# Mutating a nanobody against SecB

The target is preprotein translocase subunit SecB from Bacillaceae: MDNHQAYELYVLAKTNIQLKEASLESVHIDKIKPLQNGKYMNEIIFGKRLELINEKEIDAFLRTVVNSREEDSGDVVLKIEIIYRGRFVTKTSISKQQLEHWTDIQTVPQLLPYTRSLIASLTSHMSIAPIVLPTMDILESLKLNHENQSVGE

The starting nanobody, numbered sequentially along its chain: QVQLQESGGGLEQAGDSLRLSCAASGLTSSTYTMGWFRQAPGKEREFVAYISSSGSSIYYTNSVKGRFTISRDNAKNTVYLQMNSLKPEDTAVYYCARIDGWTGFTTADMWDYWGQGTQVTVSS

The predicted pose of the binder on its target:
Amino acid sequence: MDNHQAYELYVLAKTNIQLKEASLESVHIDKIKPLQNGKYMNEIIFGKRLELINEKEIDAFLRTVVNSREEDSGDVVLKIEIIYRGRFVTKTSISKQQLEHWTDIQTVPQLLPYTRSLIASLTSHMSIAPIVLPTMDILESLKLNHENQSVGE
Amino acid sequence: QVQLQESGGGLEQAGDSLRLSCAASGLTSSTYTMGWFRQAPGKEREFVAYISSSGSSIYYTNSVKGRFTISRDNAKNTVYLQMNSLKPEDTAVYYCARIDGWTGFTTADMWDYWGQGTQVTVSS
Repeated sequence: MDNHQAYELYVLAKTNIQLKEASLESVHIDKIKPLQNGKYMNEIIFGKRLELINEKEIDAFLRTVVNSREEDSGDVVLKIEIIYRGRFVTKTSISKQQLEHWTDIQTVPQLLPYTRSLIASLTSHMSIAPIVLPTMDILESLKLNHENQSVGE
Repeated sequence: QVQLQESGGGLEQAGDSLRLSCAASGLTSSTYTMGWFRQAPGKEREFVAYISSSGSSIYYTNSVKGRFTISRDNAKNTVYLQMNSLKPEDTAVYYCARIDGWTGFTTADMWDYWGQGTQVTVSS
């Protein structure tokens, strides 16, 4: 499945919620050791937080932590933490639990592109190859939540 | 303030079942995630499973999927790990952990509160 097909699945899912805005909440960069010529491995970790605003609006926060490690030593040389907020709104009446459920499923797929763009931009100003978050995280999230019989969830 | 106490560890045979409990006290937040980590001798703590305070977000590491079940009892402030079809590689000290506000984290350094651990030993 390519990215065009994944985007079409967003549309075809006919979600009860829409991302109305995305905004950067925080950025932290900690250069722990001097960056040198060498091989680095990136560990990428996602966390989510939901804050209900009212019966039709909910904020989702995507916290992304990137640890870059020297391949030989395993030492962390760079740590990046980004929190992005997305305001999601429902068009229809749904329960609080359902609003939280749909928003939790949508948090990574809808906020990851903003985070990916920012991390690539930030790291391109450093003496290392830019760090690009994998696009397969979006596809993997859709596949795990969207089995052959779960269309519409 | 937050205190976590594990119980239920022991010596089991491969293929057996065991249930771990984690009692929590001193809780001040209604939004949190509880989890289990384990540490085999000479290894780093590794993620096993988590469950959010609402129960709506549950996740397992691949090696325990289908064998382990995490659950919670809100009235008792207790989280359980039901471990079925135990294997010798499940031998480890099992730690209960908590993080306030966030779900989805699977690395030990992201978690705020830890219990003292309970030993699980699985013989072949």

All structures and mutation effects here are computed predictions, not measurements.

## Trial 1: T103→V and G104→A

Judged against the starting design, our first reference, this variant's predicted hold on the target is far looser. In the binder's CDR3 loop, T103 hydrogen-bonds backbone to backbone with target K48, and G104 grazes target F46. The variant has no reliable pose. Valine could make the same backbone bond, so the lost hydroxyl or alanine's added methyl may be responsible.

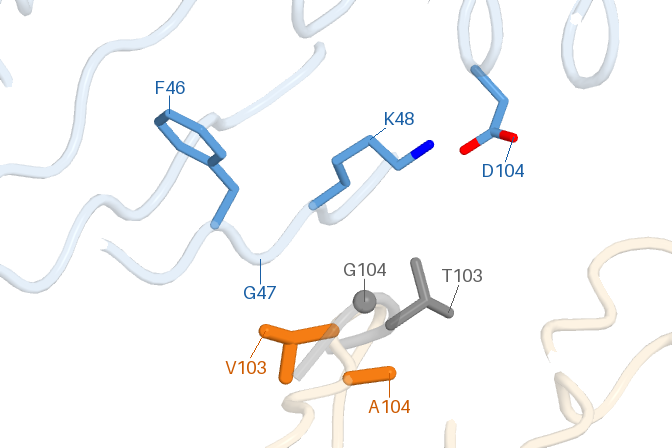
T103→V and G104→A overlaid on the earlier pose near target F46, G47 and K48, with old side chains gray, new ones orange and target residues blue. Throughout, dashed lines are the polar contacts of just the one model drawn; some don't hold up in repeat predictions, and the text doesn't count them.

## Trial 2: Y59→R and G101→Q

With Y59→R and G101→Q, predicted binding goes up. In CDR3, G101 only brushes target K48 and R49, whereas glutamine packs against R49 and hydrogen-bonds to it. In CDR2, Y59 has no steady contact and arginine just reaches target N148. Glutamine's amide, a natural partner for arginine, is the likelier contributor. This variant becomes the reference.

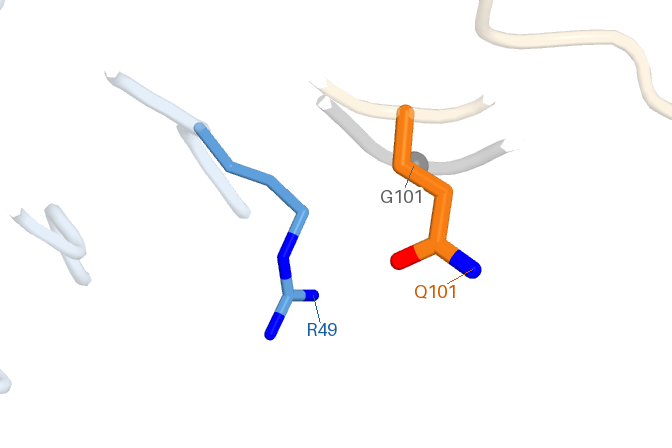
G101→Q beside target R49.

## Trial 3: Q101→G and T103→I

The binder carrying Q101→G and T103→I is predicted to underperform the reference badly, and cannot be placed with confidence. Glycine removes the side chain that engages target R49, while isoleucine puts a larger, nonpolar group where the loop pairs with target K48. Either could matter.

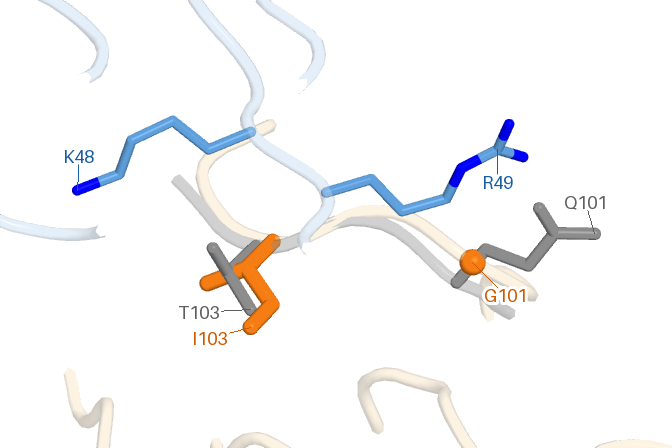
Q101→G and T103→I beside target K48 and R49.

## Trial 4: I58→S and G104→P

For predicted binding, I58→S with G104→P is strongly detrimental, leaving no dependable pose. Serine shrinks a CDR2 side chain that rests on target V151. Proline replaces the flexible glycine by target F46, and its ring may forbid the backbone shape CDR3 needs.

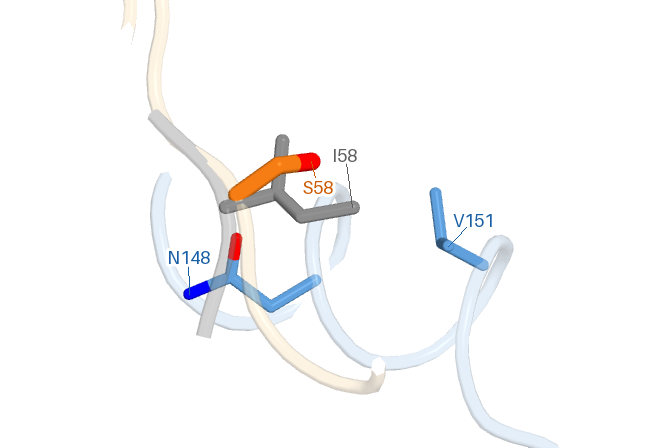
I58→S overlaid on the earlier pose near target N148 and V151.

## Trial 5: Q101→S and W102→Y

In the Q101→S, W102→Y variant, predicted recognition of the target is much poorer. The binder's W102 lies across target G47, K48, R49, F61, R63 and I83, a patch suited to a broad ring that can pack on both hydrophobic groups and long basic side chains. No clear pose survives, perhaps because tyrosine covers less surface and serine has less reach toward R49.

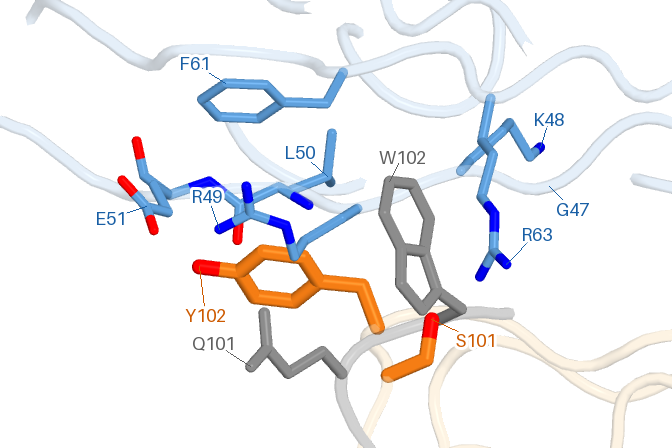
Q101→S and W102→Y overlaid on the earlier pose near target K48, R49, F61 and R63.

## Trial 6: S56→G and T103→I

The S56→G, T103→I variant is expected to lose a great deal of affinity, and its placement is uncertain. S56, in CDR2, merely skims target N148. Suspicion falls more on position 103, opposite target K48, where nonpolar replacements keep accompanying large losses.

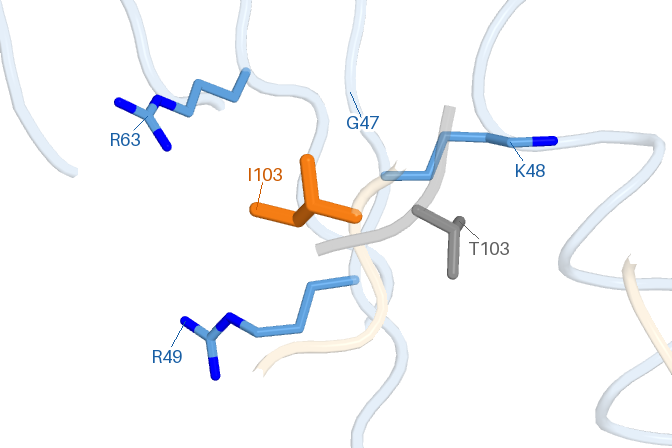
T103→I overlaid on the earlier pose near target G47, K48, R49 and R63.

## Trial 7: G104→S and T107→S

Against the reference, the modelled grip of the G104→S, T107→S variant is far weaker, with no trustworthy pose. T107, in CDR3, packs on target I45, and serine lacks its methyl group. At 104, even a small side chain may crowd the approach to target F46.

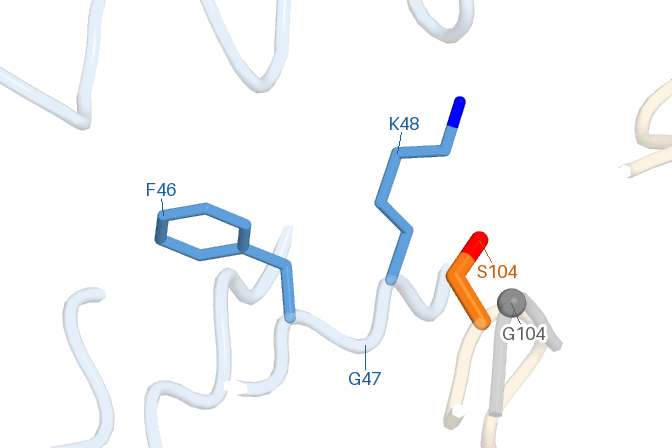
G104→S beside target F46, G47 and K48.

## Trial 8: S56→Y and W102→L

With S56→Y and W102→L, predicted binding drops sharply and the pose is unresolved. Tyrosine adds bulk at a light contact with target N148. Leucine keeps position 102 hydrophobic, but probably cannot cover tryptophan's flat footprint around target R49 and F61.

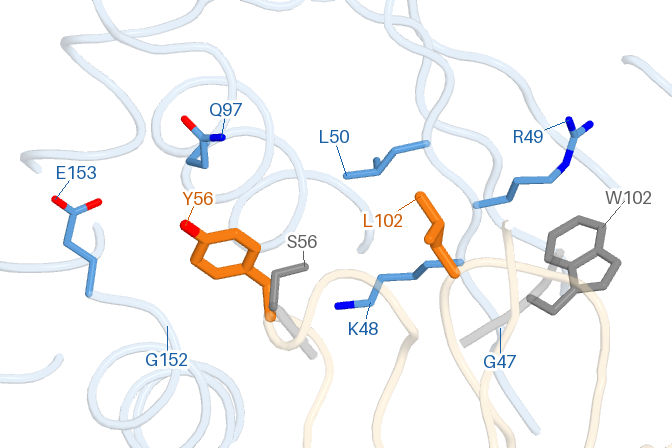
S56→Y and W102→L overlaid on the earlier pose, with target G47, K48, R49, G152 and E153.

## Trial 9: Q101→N and F105→M

The binder with Q101→N and F105→M is predicted to outperform the reference. Asparagine still packs on target R49 but loses the hydrogen bond. In CDR3, methionine keeps phenylalanine's packing on target I45, F46 and R63 while easing off G47. These contacts don't explain the gain, though a flexible side chain may fit the surface better than a rigid ring. This is the new reference.

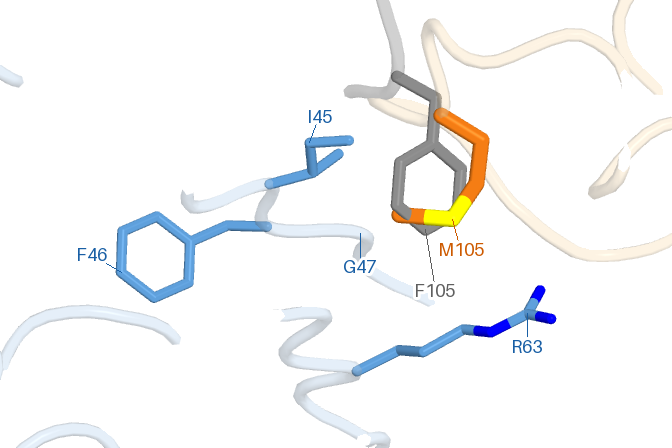
F105→M among target I45, F46, G47 and R63.

## Trial 10: N101→R and G104→D

As far as predicted binding goes, N101→R with G104→D is very harmful, and no convincing pose emerges. Arginine brings a positive charge up to target R49, which may repel it. Aspartate adds charge and bulk where glycine skims target I45, F46 and G47.

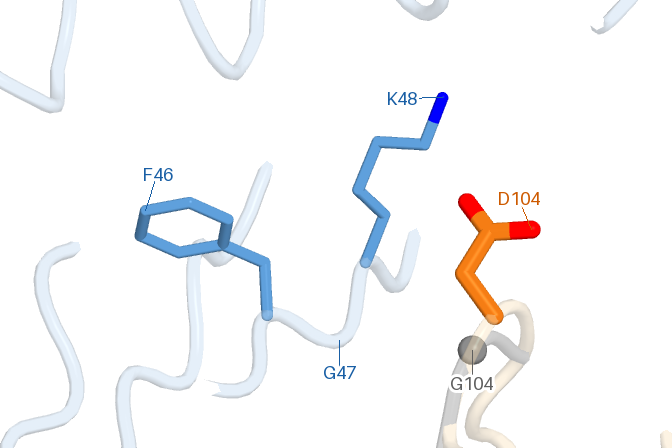
G104→D beside target F46, G47 and K48.

## Trial 11: S56→I and I58→S

In the S56→I, I58→S variant, predicted recognition is essentially intact. The reference's S56 makes a backbone-mediated hydrogen bond with target Q149, which gives way to a glancing contact between isoleucine and N148. Position 58 grazes N148 with either side chain. CDR2 seems tolerant here, pointing toward the proline as the trouble in trial 4. The reference stays.

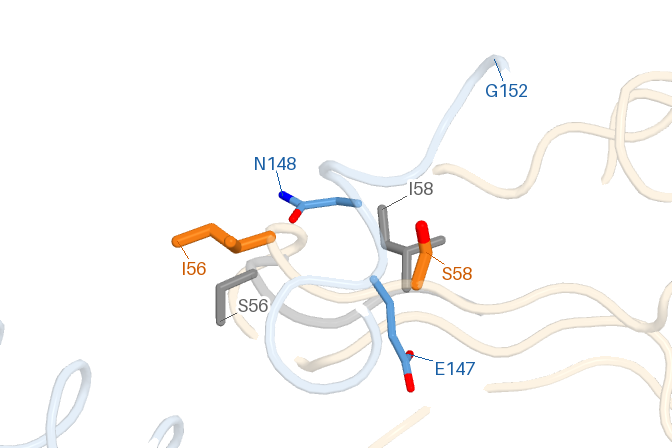
S56→I and I58→S near target E147, N148 and G152.

## Trial 12: T103→V and M105→Y

The T103→V, M105→Y variant is predicted to lose much of its affinity and has no settled pose. Valine again removes the hydroxyl by target K48, while tyrosine puts a rigid, polar-tipped ring where methionine lies on target I45, F46 and R63. Their effects can't be separated.

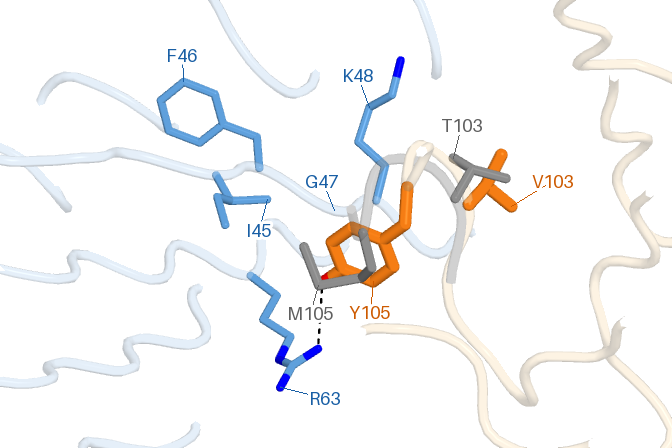
T103→V and M105→Y near target I45, F46, K48 and R63.

## Trial 13: I58→Y and T106→S

Compared with the reference, the I58→Y, T106→S variant's predicted hold is looser. Yet where isoleucine grazes target N148, tyrosine packs on N148, Q149 and V151 and hydrogen-bonds to the target backbone from N148 through V151. CDR3 position 106 brushes target I45 before and after. The contacts don't account for the loss, a reminder that more contact need not mean a better design.

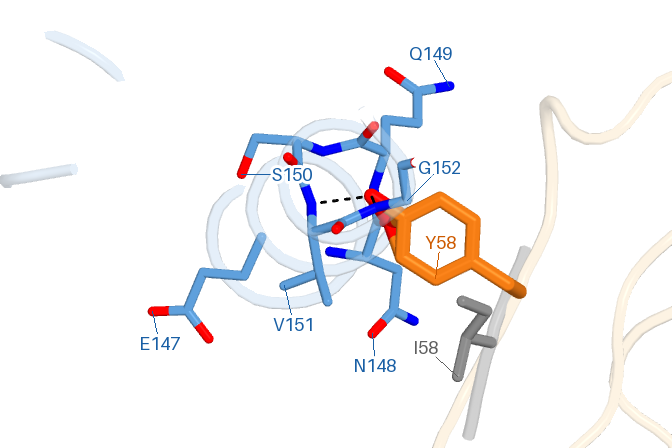
I58→Y along target N148, Q149, S150 and V151.

## Trial 14: T106→K and M110→I

With T106→K and M110→I, computed binding falls steeply and the binder finds no firm placement. Lysine puts a charge near hydrophobic target I45. In CDR3, M110 packs on target V65, and the shorter, branched isoleucine may fit there poorly.

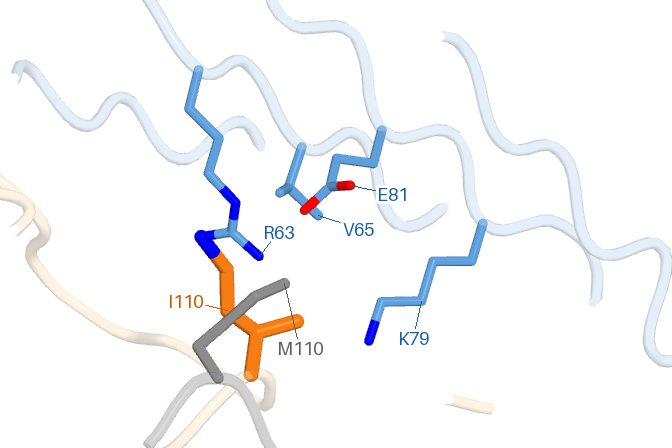
M110→I near target R63, V65, K79 and E81.

## Trial 15: R59→K and M110→T

The binder bearing R59→K and M110→T is predicted to do better than the reference. Lysine grazes target N148 just as arginine does. Position 110 shifts its packing from target V65 to R63, and the binder's M105 takes up V65 while leaving F46. Framework residue E44 also gains a salt bridge to target R69. The small, polar threonine may let the loop settle differently, though neither mutation is tested alone. Both are carried forward.

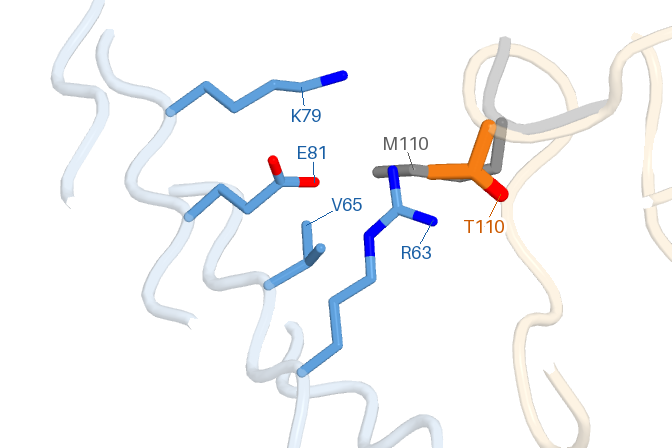
M110→T near target R63, V65, K79 and E81.

## Trial 16: D109→E and T110→I

For predicted binding, D109→E with T110→I is severely detrimental. Locally little changes: CDR3 position 109 keeps its salt bridge to target K79, and 110 still packs on R63. However, M105 loses its packing on target V65, and T107 on I45. The larger side chains may nudge the loop off these hydrophobic contacts.

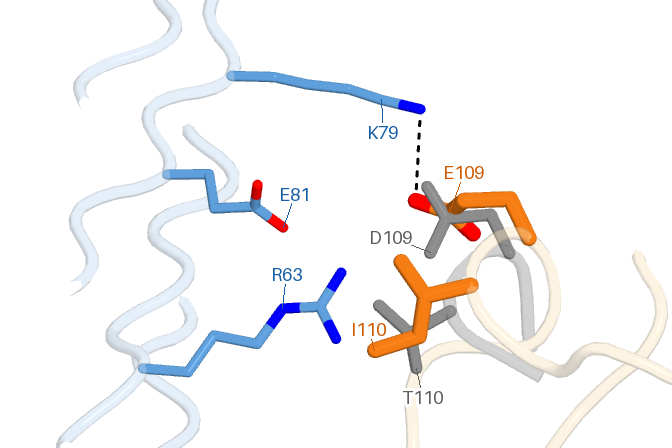
D109→E and T110→I beside target R63, K79 and E81.

## Trial 17: I51→V and T107→S

In the I51→V, T107→S variant, modelled recognition is about unchanged. CDR2 position 51 makes no steady contact in either form. At 107, packing on target I45 thins to a light touch on I45 and N67. That tolerance suggests G104→S drove the loss in trial 7, albeit in a different background. The reference is kept.

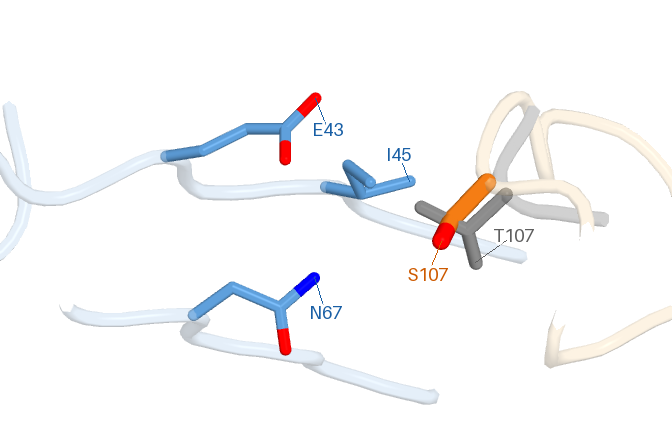
T107→S near target E43, I45 and N67.

## Trial 18: N101→D and T110→W

The N101→D, T110→W variant is expected to bind far more weakly, with no credible pose. Aspartate could in principle pair with target R49, where asparagine packs. Tryptophan is much larger than the threonine against target R63, so crowding is the more plausible cause.

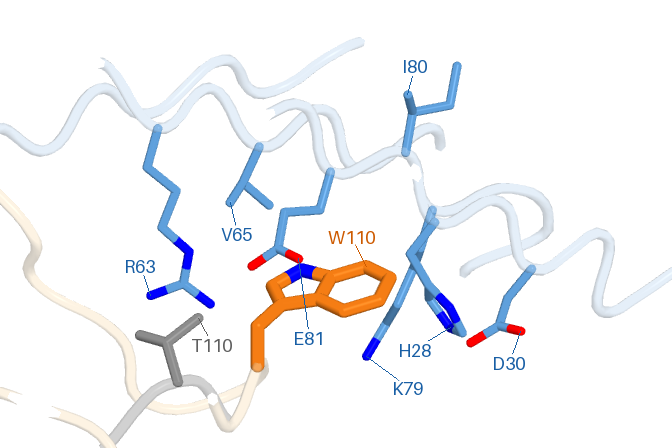
T110→W near target R63, V65, K79 and E81.

## What SecB wants from a binder

The best design comes from trial 15. It carries Y59→K, G101→N, F105→M and M110→T, has a confidently modelled interface, and is predicted to bind far better than the start.

Its sequence: QVQLQESGGGLEQAGDSLRLSCAASGLTSSTYTMGWFRQAPGKEREFVAYISSSGSSIKYTNSVKGRFTISRDNAKNTVYLQMNSLKPEDTAVYYCARIDNWTGMTTADTWDYWGQGTQVTVSS

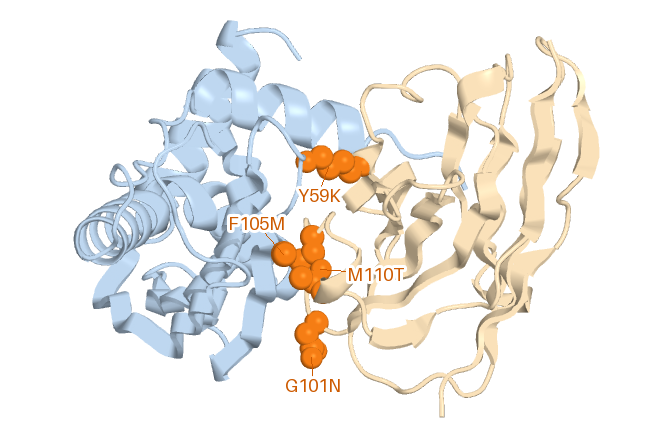
The final complex, with the target pale blue, the binder pale orange and side chains that differ from the start as orange spheres.

The predictions favor a CDR3 laid against the target's strands. Its core is a broad tryptophan at 102, over target G47 to R49, F61, R63 and I83, followed by T103 and G104. T103 pairs with the backbone of target K48 and makes a further hydrogen bond to it, plausibly through its hydroxyl. Every variant altering this trio fares far worse, although each also carries another mutation.

Around that core, they favor a neutral amide at 101 against target R49, a flexible hydrophobic methionine at 105 on I45, G47, R63 and V65, and a small threonine at 110 against R63. Position 107, by target I45, accepts threonine or serine. The binder's acidic D109 and E44 pair with target K79 and R69.

The predictions argue against smaller side chains at 102, nonpolar ones at 103, any side chain at 104, and isoleucine or tryptophan at 110. CDR2 is more forgiving, but its extra contacts with target N148 to V151 bring no predicted benefit in the variant that makes them.